A phenylalanine on one of the target's strands, with an isoleucine two places away on either side, marked out this binding site. The target was a bacterial nitrogen regulatory protein of the P-II family, and the binder was a 74-residue miniprotein with a helix and four strands. Nothing was tested at the bench: the structures and all changes in binding came from computation.

Target sequence: MKFSVLVAIVSEELEDKAIDIARKEGAGGVTILHGTGIGLKEKKIFFGLTYEGRESILLFVLEKKLALKVLKALNRELDLEKEEHGIAFTIPIEHLGGINKEELSKFQEEIEEEI

Starting binder: GSSTSVIVRALGPDSDEPIIAKAKAGGQDVTVVLRFNVRPDDDDDEELVNLRIEIYAEDGEFLRSFNAEFRIRR

Modelled complex:
């Protein structure tokens, strides 16, 4: 079984909507980080007009096919590919840095319980 | 918590090596560069993690960065 980390970066105002979209597609848990974005004033690429703003960075550890399904739903429902509302992408987990399948299963259970 | 620790171990095996991804945002294809920097906190059972994500246009022009700082337990 192959896993990926799905990363979604959206404004704080879109955090709940993004999580809801992911859950409807079957995602179990999410890690939420809060950070800031800084961009060039002349270019609007993610969050409207501001070159600096507060963002939610959402991290989902999902089976590869589910990660792709959630990614497509986020892009579609938040219109990320065409608009400057955020960005989503996946990072494959080829080797888990000493994490075996039992540890990964426990990790998924912990995420589900923490939601 | 423990979920963030597993993610950091899965994605950030070495602080010198970035993770490269591709995405489409704002009507263009972009390259995403993701880095974790992990250092000991003053608390012996925690580590401080800085996550930096940089977004570049296809031609290499820097578009935006994101930063988050958080703690994980060992």
């Amino acid at each position: 079984m192959k896993f990926s980390v799905l990363v979604a970066i959206v404004s704080e105002e879109l955090e709940d909507k993004a999580i809801d979209i992911a859950r409807k597609e079957g995602a179990g848990g999410v890690t939420i980080l809060h950070g800031t974005g800084i961009g060039l004033k002349e270019k609007k690429i993610f969050f409207g007009l501001t070159y600096e703003g507060r963002e939610s960075i959402l991290l989902f550890v999902l089976e590869k096919k589910l990660a792709l399904k959630v990614l497509k739903a986020l892009n579609r429902e938040l219109d990320l590919e065409k608009e400057e509302h955020g960005i989503a992408f996946t990072i494959p987990i080829e080797h888990l840095g000493g994490i075996n399948k039992e540890e990964l299963s426990k990790f998924q259970e912990e995420i589900e319980e923490e939601i | 918590g423990s979920s963030t620790s597993v993610i950091v171990r899965a994605l950030g095996p070495d602080s010198d090596e970035p993770i490269i991804a591709k995405a489409k945002a704002g009507g263009q294809d972009v390259t995403v560069v993701l880095r974790f920097n992990v250092r000991p906190d003053d608390d012996d059972d925690e580590e401080l993690v800085n996550l930096r994500i940089e977004i570049y246009a296809e031609d290499g022009e820097f578009l935006r960065s994101f930063n988050a700082e958080f703690r994980i337990r060992r």

At the start, the binder's helix lay against the target's Val5, Leu59 and Val61, while its first two strands covered target Ile87 and Phe89. Its fourth strand formed backbone hydrogen bonds with target Thr36 and Ile38. Each variant was compared with the parent, the best design up to that point.

The first variant swapped serine 3 to arginine, serine 65 to leucine and asparagine 67 to phenylalanine, and predicted affinity rose. On the helix, Ser3 had hydrogen-bonded to target Thr31, whereas arginine reached the target's Phe107 and Ile111 and formed a salt bridge with its Glu114. Binder positions 65 and 67 kept their backbone bonds, and Phe67 added packing against target Thr36 and Ile38. Either the charge pair or the new nonpolar contact could have helped. All three swaps entered the parent.

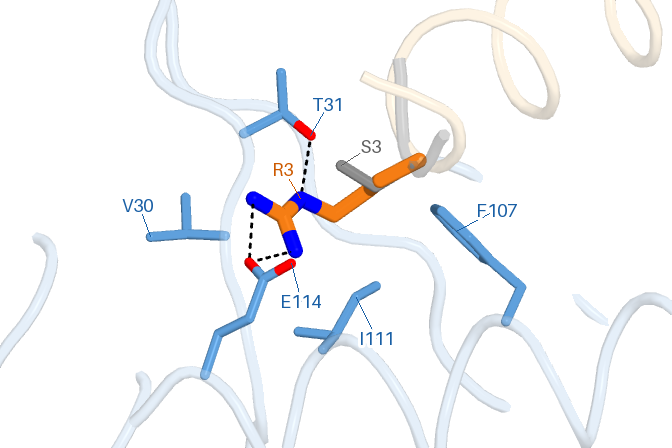
Serine 3 to arginine near target Phe107, Ile111 and Glu114, with the old side chain gray, the new one orange and target residues blue. In every panel, a dashed line is a polar contact in that particular model; the text follows the consensus of the predictions, so the two can differ.

Alanine 23 to valine, leucine 51 to isoleucine and phenylalanine 67 to isoleucine were together predicted to be harmful. Binder Val23 touched target Phe89 as well as Ile87, but its neighbor Ala21 lost that ring. On the third strand, Ile51 gave up leucine's contact with target Ile57. Binder Ile67 kept its backbone bond but lost the packing on target Thr36 and Ile38, which may have contributed.

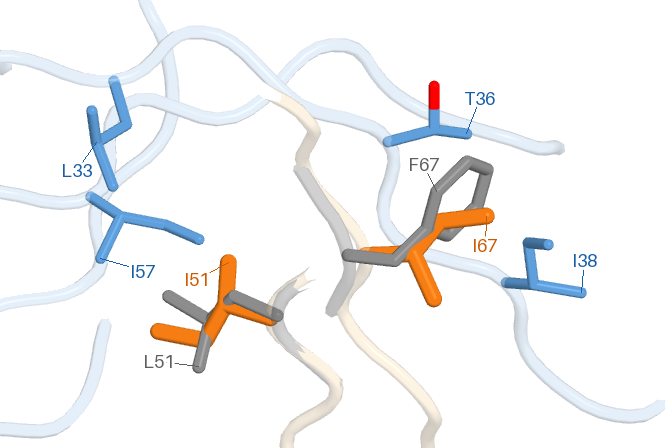
Phenylalanine 67 to isoleucine and leucine 51 to isoleucine, with target Leu33, Thr36, Ile38 and Ile57.

The calculation strongly disfavored glycine 27 to threonine, glutamine 28 to valine and leucine 63 to phenylalanine. The binder's loop lost the backbone bond from Gly27 to target Glu81, perhaps because threonine cannot bend as glycine does. Its Val28 made no lasting contact, and its Phe63 lay against target Glu83, an unpromising partner for a nonpolar ring.

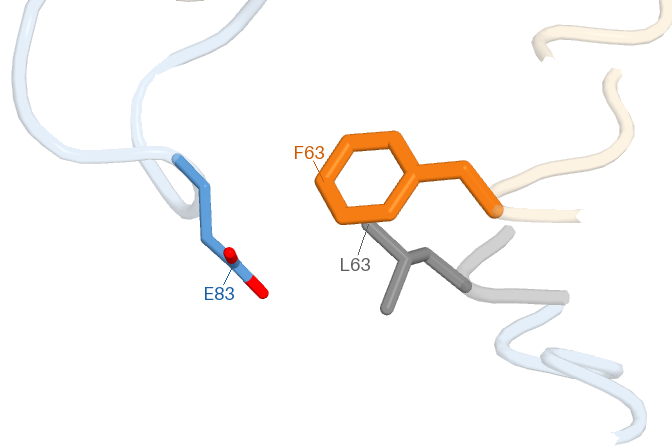
Leucine 63 to phenylalanine beside target Glu83.

With arginine 9 to lysine, leucine 11 to tyrosine and phenylalanine 66 to leucine, predicted affinity fell steeply, and the binder could not be placed reliably. Its Arg9 had only grazed the target, but Leu11 had rested on target Val5 and Ile91, and Phe66 on target Ile9, Gly37 and Glu55. Disturbing those two nonpolar contacts seemed the likelier cause.

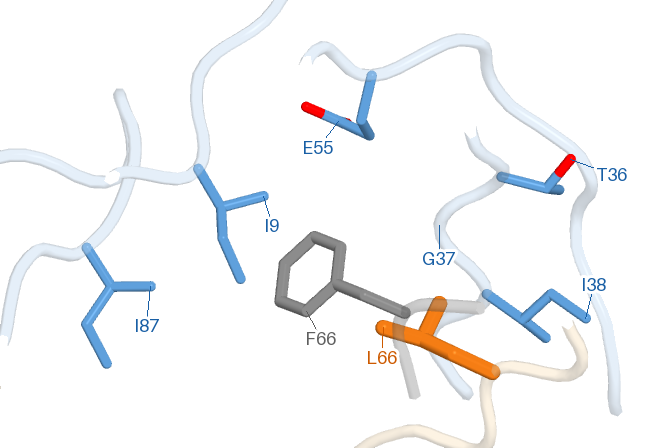
Phenylalanine 66 to leucine, overlaid on the parent's pose, near target Ile9, Gly37 and Glu55.

For glycine 1 to serine, valine 32 to proline and phenylalanine 66 to tyrosine, the predicted effect was positive. Binder Ser1 had no stable partner, Pro32 sat on target Phe89 as valine had, and Tyr66 kept phenylalanine's contacts. Elsewhere, the binder's Ala23 gained target Phe89 and its Leu34 gained Ile91, although a few other contacts lapsed. The sheet may have seated better, but no single swap could be credited. This became the parent.

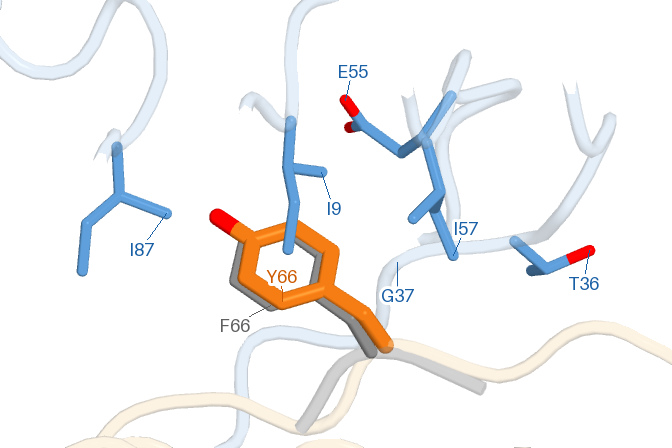
Phenylalanine 66 to tyrosine, with target Ile9, Gly37, Glu55 and Ile57.

Valine 6 to alanine, on its own, was predicted to be helpful. This helix position moved from the target's Phe107 to its Ile99. The binder's Ser1 gained a hydrogen bond to target Glu112, while its Arg3 picked up target Ile99 and a backbone hydrogen bond to Glu110. A smaller side chain apparently let the target's tail settle around the start of the helix. Ala6 was carried forward.

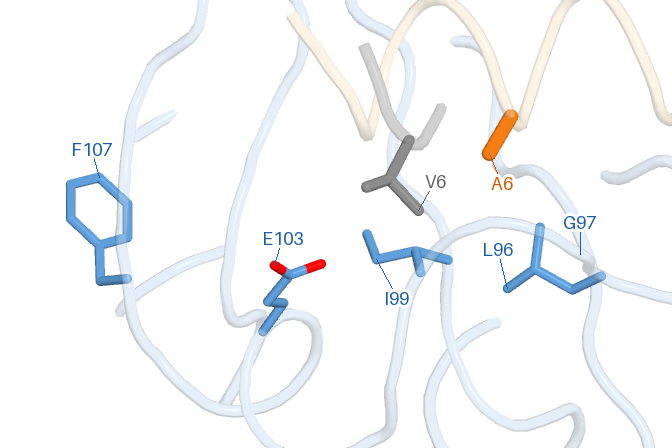
Valine 6 to alanine among target Leu96, Ile99, Glu103 and Phe107.

Predicted affinity dropped sharply with leucine 34 to isoleucine, arginine 64 to lysine and phenylalanine 70 to histidine. Binder Ile34 retained target Phe89 and Ile91, and Lys64 shifted from target Gly39 to Gly37 and Ile38. Binder His70 held target Leu33 but lost Glu112. The newly gained contacts of the binder's Ser1 and Arg3 also vanished, suggesting a looser hold on the target's tail.

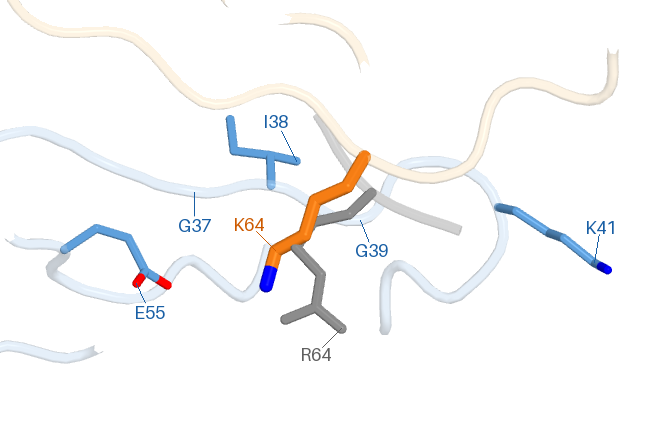
Arginine 64 to lysine near target Gly37, Ile38, Gly39 and Glu55.

Leucine 34 to aspartate had a large negative predicted effect and left no trustworthy pose. The leucine, on the binder's second strand, had covered target Phe89 and Ile91. Burying a carboxylate there would probably strip away its water without supplying a polar partner.

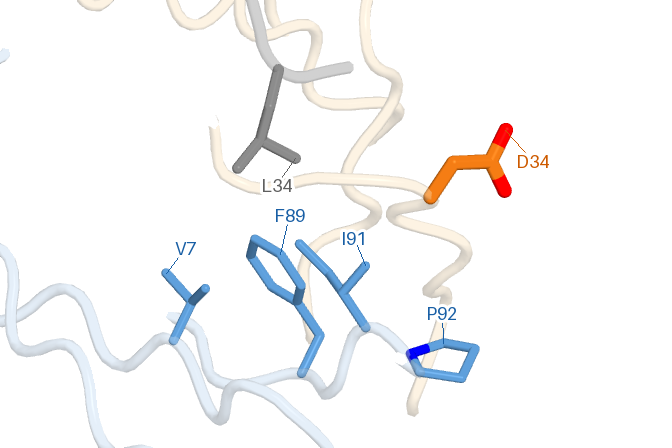
Leucine 34 to aspartate, overlaid on the parent's pose, with target Val7, Phe89 and Ile91.

The combination of leucine 48 to glycine, isoleucine 53 to methionine and glutamate 69 to arginine was heavily disfavored by the calculation. Binder Met53 kept target Ile9 and added Phe89. However, binder Leu48 and Glu69 had both leaned on Ile115, at the tip of the target's tail, and neither replacement did. Releasing that end may have outweighed the extra packing.

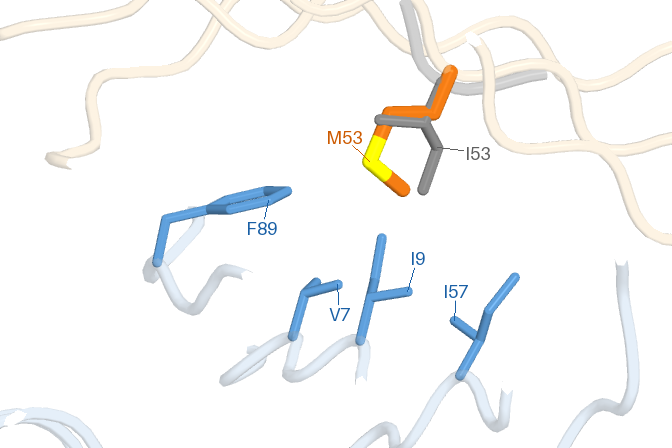
Isoleucine 53 to methionine among target Val7, Ile9, Ile57 and Phe89.

Changing alanine 6 to lysine was predicted to be harmful. Like the earlier valine, lysine touched target Phe107 instead of Ile99, and the contacts that binder Ser1 and Arg3 had gained alongside alanine disappeared. Both larger residues thus pointed to limited room on this side of the helix.

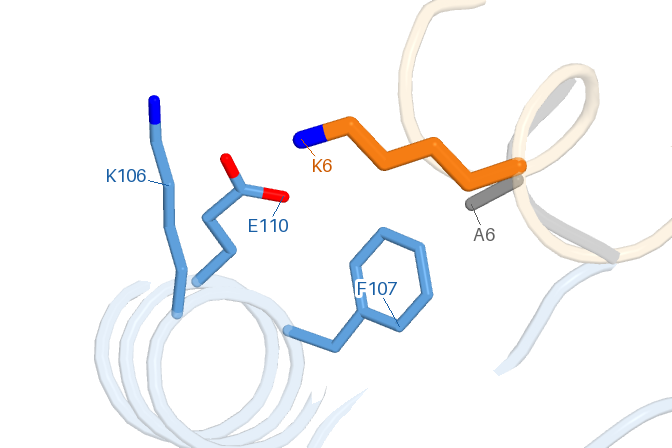
Alanine 6 to lysine near target Lys106, Phe107 and Glu110, with the parent overlaid on the new pose.

Leucine 34 to proline, leucine 51 to arginine and leucine 65 to methionine brought a major fall in predicted affinity, with no dependable binding position. Binder Leu34 had packed against target Phe89 and Ile91, Leu51 had sat near target Leu33 and Ile57, and Leu65 had bonded to target Ile38 through its backbone. Proline may have distorted the strand, or arginine may have put a charge into nonpolar surroundings.

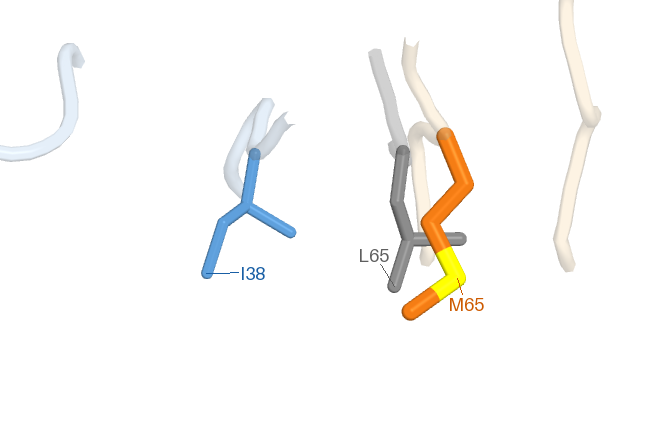
Leucine 65 to methionine beside target Ile38.

The predicted effect of isoleucine 7 to methionine, proline 32 to alanine and phenylalanine 70 to tryptophan was strongly negative. Binder Met7 kept target Val61 but traded Val5 and Leu59 for Thr31 and Phe107, hinting that the helix sat differently. Binder Ala32 still met target Phe89, while Trp70 kept target Leu33 and lost Glu112.

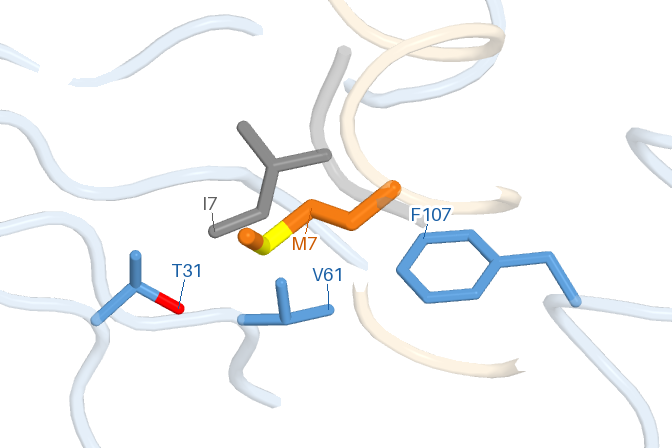
Isoleucine 7 to methionine with target Thr31, Val61 and Phe107, the parent overlaid on the new pose.

Valine 30 to aspartate was predicted to be very harmful, and no convincing pose emerged. The valine had only brushed target Ile87, so lost contact explained little. Aspartate is a poor strand former and may have unsettled the binder's second strand, or brought a charge too close to the nonpolar patch.

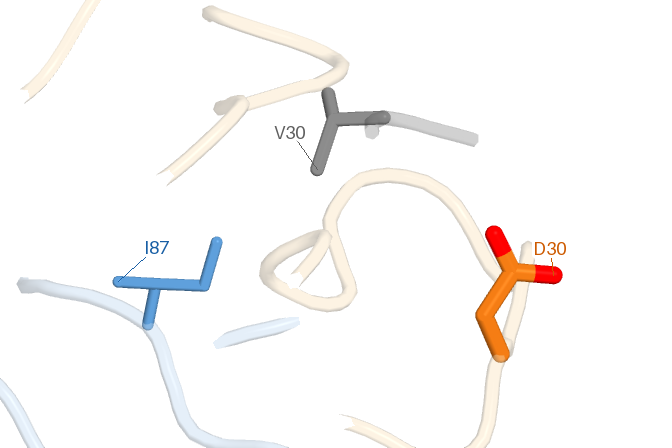
Valine 30 to aspartate, overlaid on the parent's pose, near target Ile87.

When the swap was alanine 23 to arginine, predicted affinity plunged. On the binder's first strand, alanine had fitted against target Ile87 and Phe89. Arginine scarcely reached Phe89 and the whole binder moved, as though a long, charged side chain had nowhere to go.

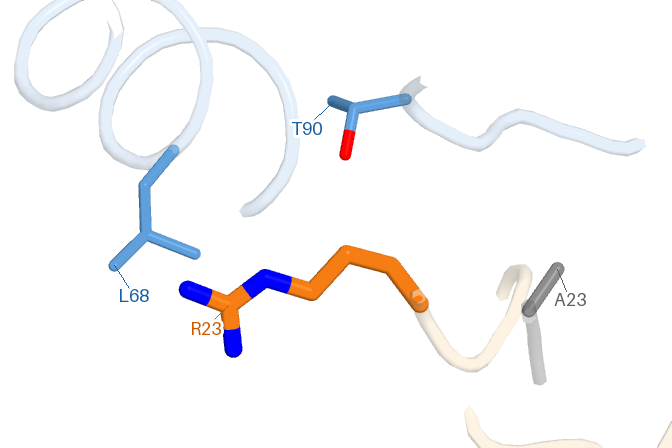
Alanine 23 to arginine with target Leu68 and Thr90, the parent overlaid on the new pose.

Leucine 48 to tyrosine, leucine 51 to isoleucine and phenylalanine 70 to tyrosine were disfavored by a wide margin in the calculation. Binder Ile51 made firmer contact with target Leu33 and Ile57, but Tyr48 lost target Ile115 and Tyr70 lost target Glu112. The binder's Ser1 also let go of that glutamate, so the tail again looked like the weak point.

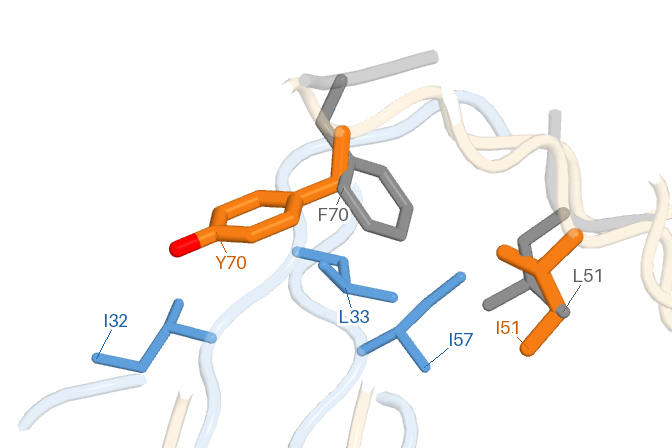
Phenylalanine 70 to tyrosine and leucine 51 to isoleucine near target Ile32, Leu33 and Ile57, the parent overlaid on the new pose.

A variant with alanine 23 to methionine, glycine 27 to tyrosine and isoleucine 53 to aspartate had a severely negative predicted effect, and its placement was uncertain. Each swap carried a plausible cost: bulk against target Ile87 and Phe89, a stiffer loop at target Glu81, and a charge where isoleucine had met target Ile9.

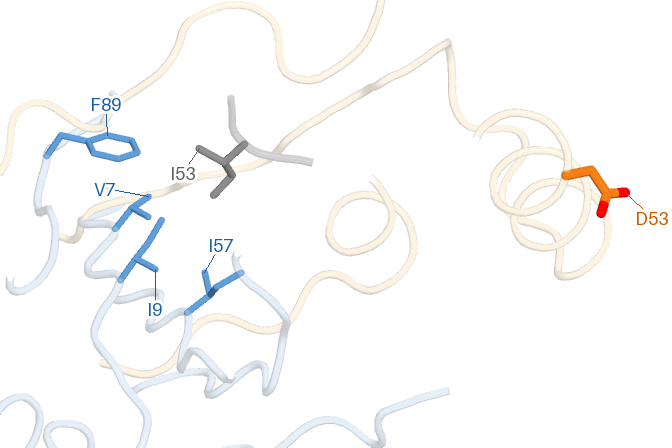
Isoleucine 53 to aspartate, overlaid on the parent's pose, among target Val7, Ile9, Ile57 and Phe89.

Leucine 11 to methionine, alanine 25 to histidine and leucine 51 to phenylalanine lowered predicted affinity. Binder His25 added hydrogen bonds to the target backbone at Glu83 and Gly86, and Phe51 packed against target Leu33 and Ile57. Binder Met11, though, exchanged target Ile91 and Ile93 for Leu96, and Ser1 and Arg3 lost contacts. The losses around the helix evidently counted for more.

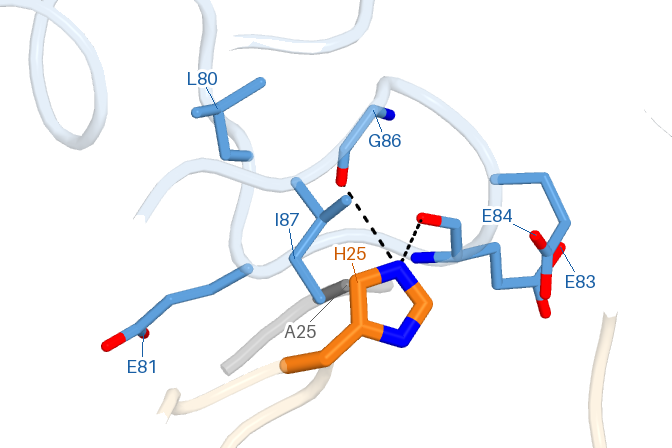
Alanine 25 to histidine near target Glu83, Gly86 and Ile87.

The single swap of threonine 4 to histidine was predicted to be highly harmful. Near the start of the binder's helix, threonine had hydrogen-bonded to target Thr31, Glu110 and Glu112. Histidine kept no lasting contact, and binder Ser1 and Arg3 lost their bonds to those glutamates too. A compact side chain with a hydroxyl seemed to organize this corner in a way the ring could not.

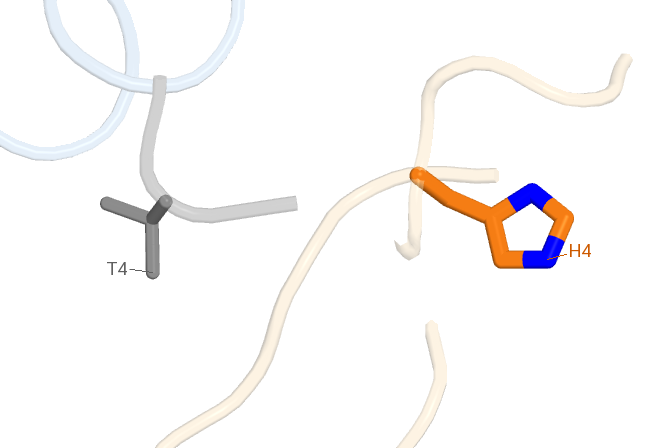
Threonine 4 to histidine, with the parent overlaid on the new pose and no target residue near enough to draw.

Alanine 23 to leucine also sent predicted affinity far down. Despite being nonpolar, leucine held neither target Ile87 nor Phe89, and binder Arg3 lost its salt bridge to target Glu110. Every variant with something larger than alanine at this position had been disfavored, which suggested that size mattered even without a charge.

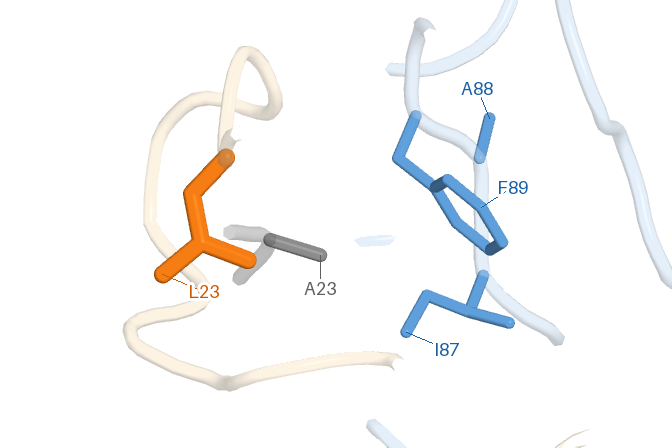
Alanine 23 to leucine beside target Ile87, Ala88 and Phe89.

The best design overall was therefore the parent that arose from valine 6 to alanine, which also carried Ser1, Arg3, Pro32, Leu65, Tyr66 and Phe67. The calculation favored it greatly over the starting binder and modelled its interface with confidence.

Final binder: SSRTSAIVRALGPDSDEPIIAKAKAGGQDVTPVLRFNVRPDDDDDEELVNLRIEIYAEDGEFLRLYFAEFRIRR

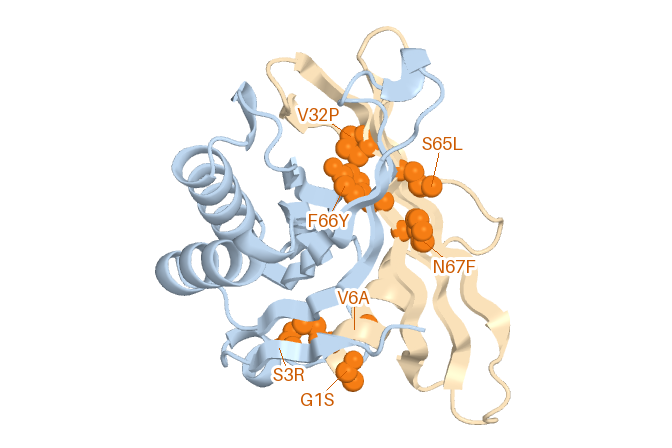
The final complex, with the target pale blue, the binder pale orange and side chains that differ from the start as orange spheres.

For this target, the predictions favor a closely fitted nonpolar face over its Ile87, Phe89 and Ile91, with a small alanine at binder position 23 and leucine at 34. They favor a helix with alanine at 6 and threonine at 4, where it bonds to target Thr31, Glu110 and Glu112. Those choices rest on single swaps, as does valine over aspartate at binder position 30.

Evidence from combined swaps is less certain. It supports binder Ile7 and Leu11 against the target's nonpolar strands, Arg3 near its acidic tail, a flexible Gly27 at its Glu81, and Leu48 and Phe70 holding its Ile115 and Glu112. It also supports a fourth strand that pairs with target Thr36 and Ile38 and carries aromatic rings at binder positions 66 and 67. The predictions argue against acidic residues on the nonpolar face, extra bulk at binder positions 4, 6 and 23, and new contacts gained at the expense of the hold on the target's tail.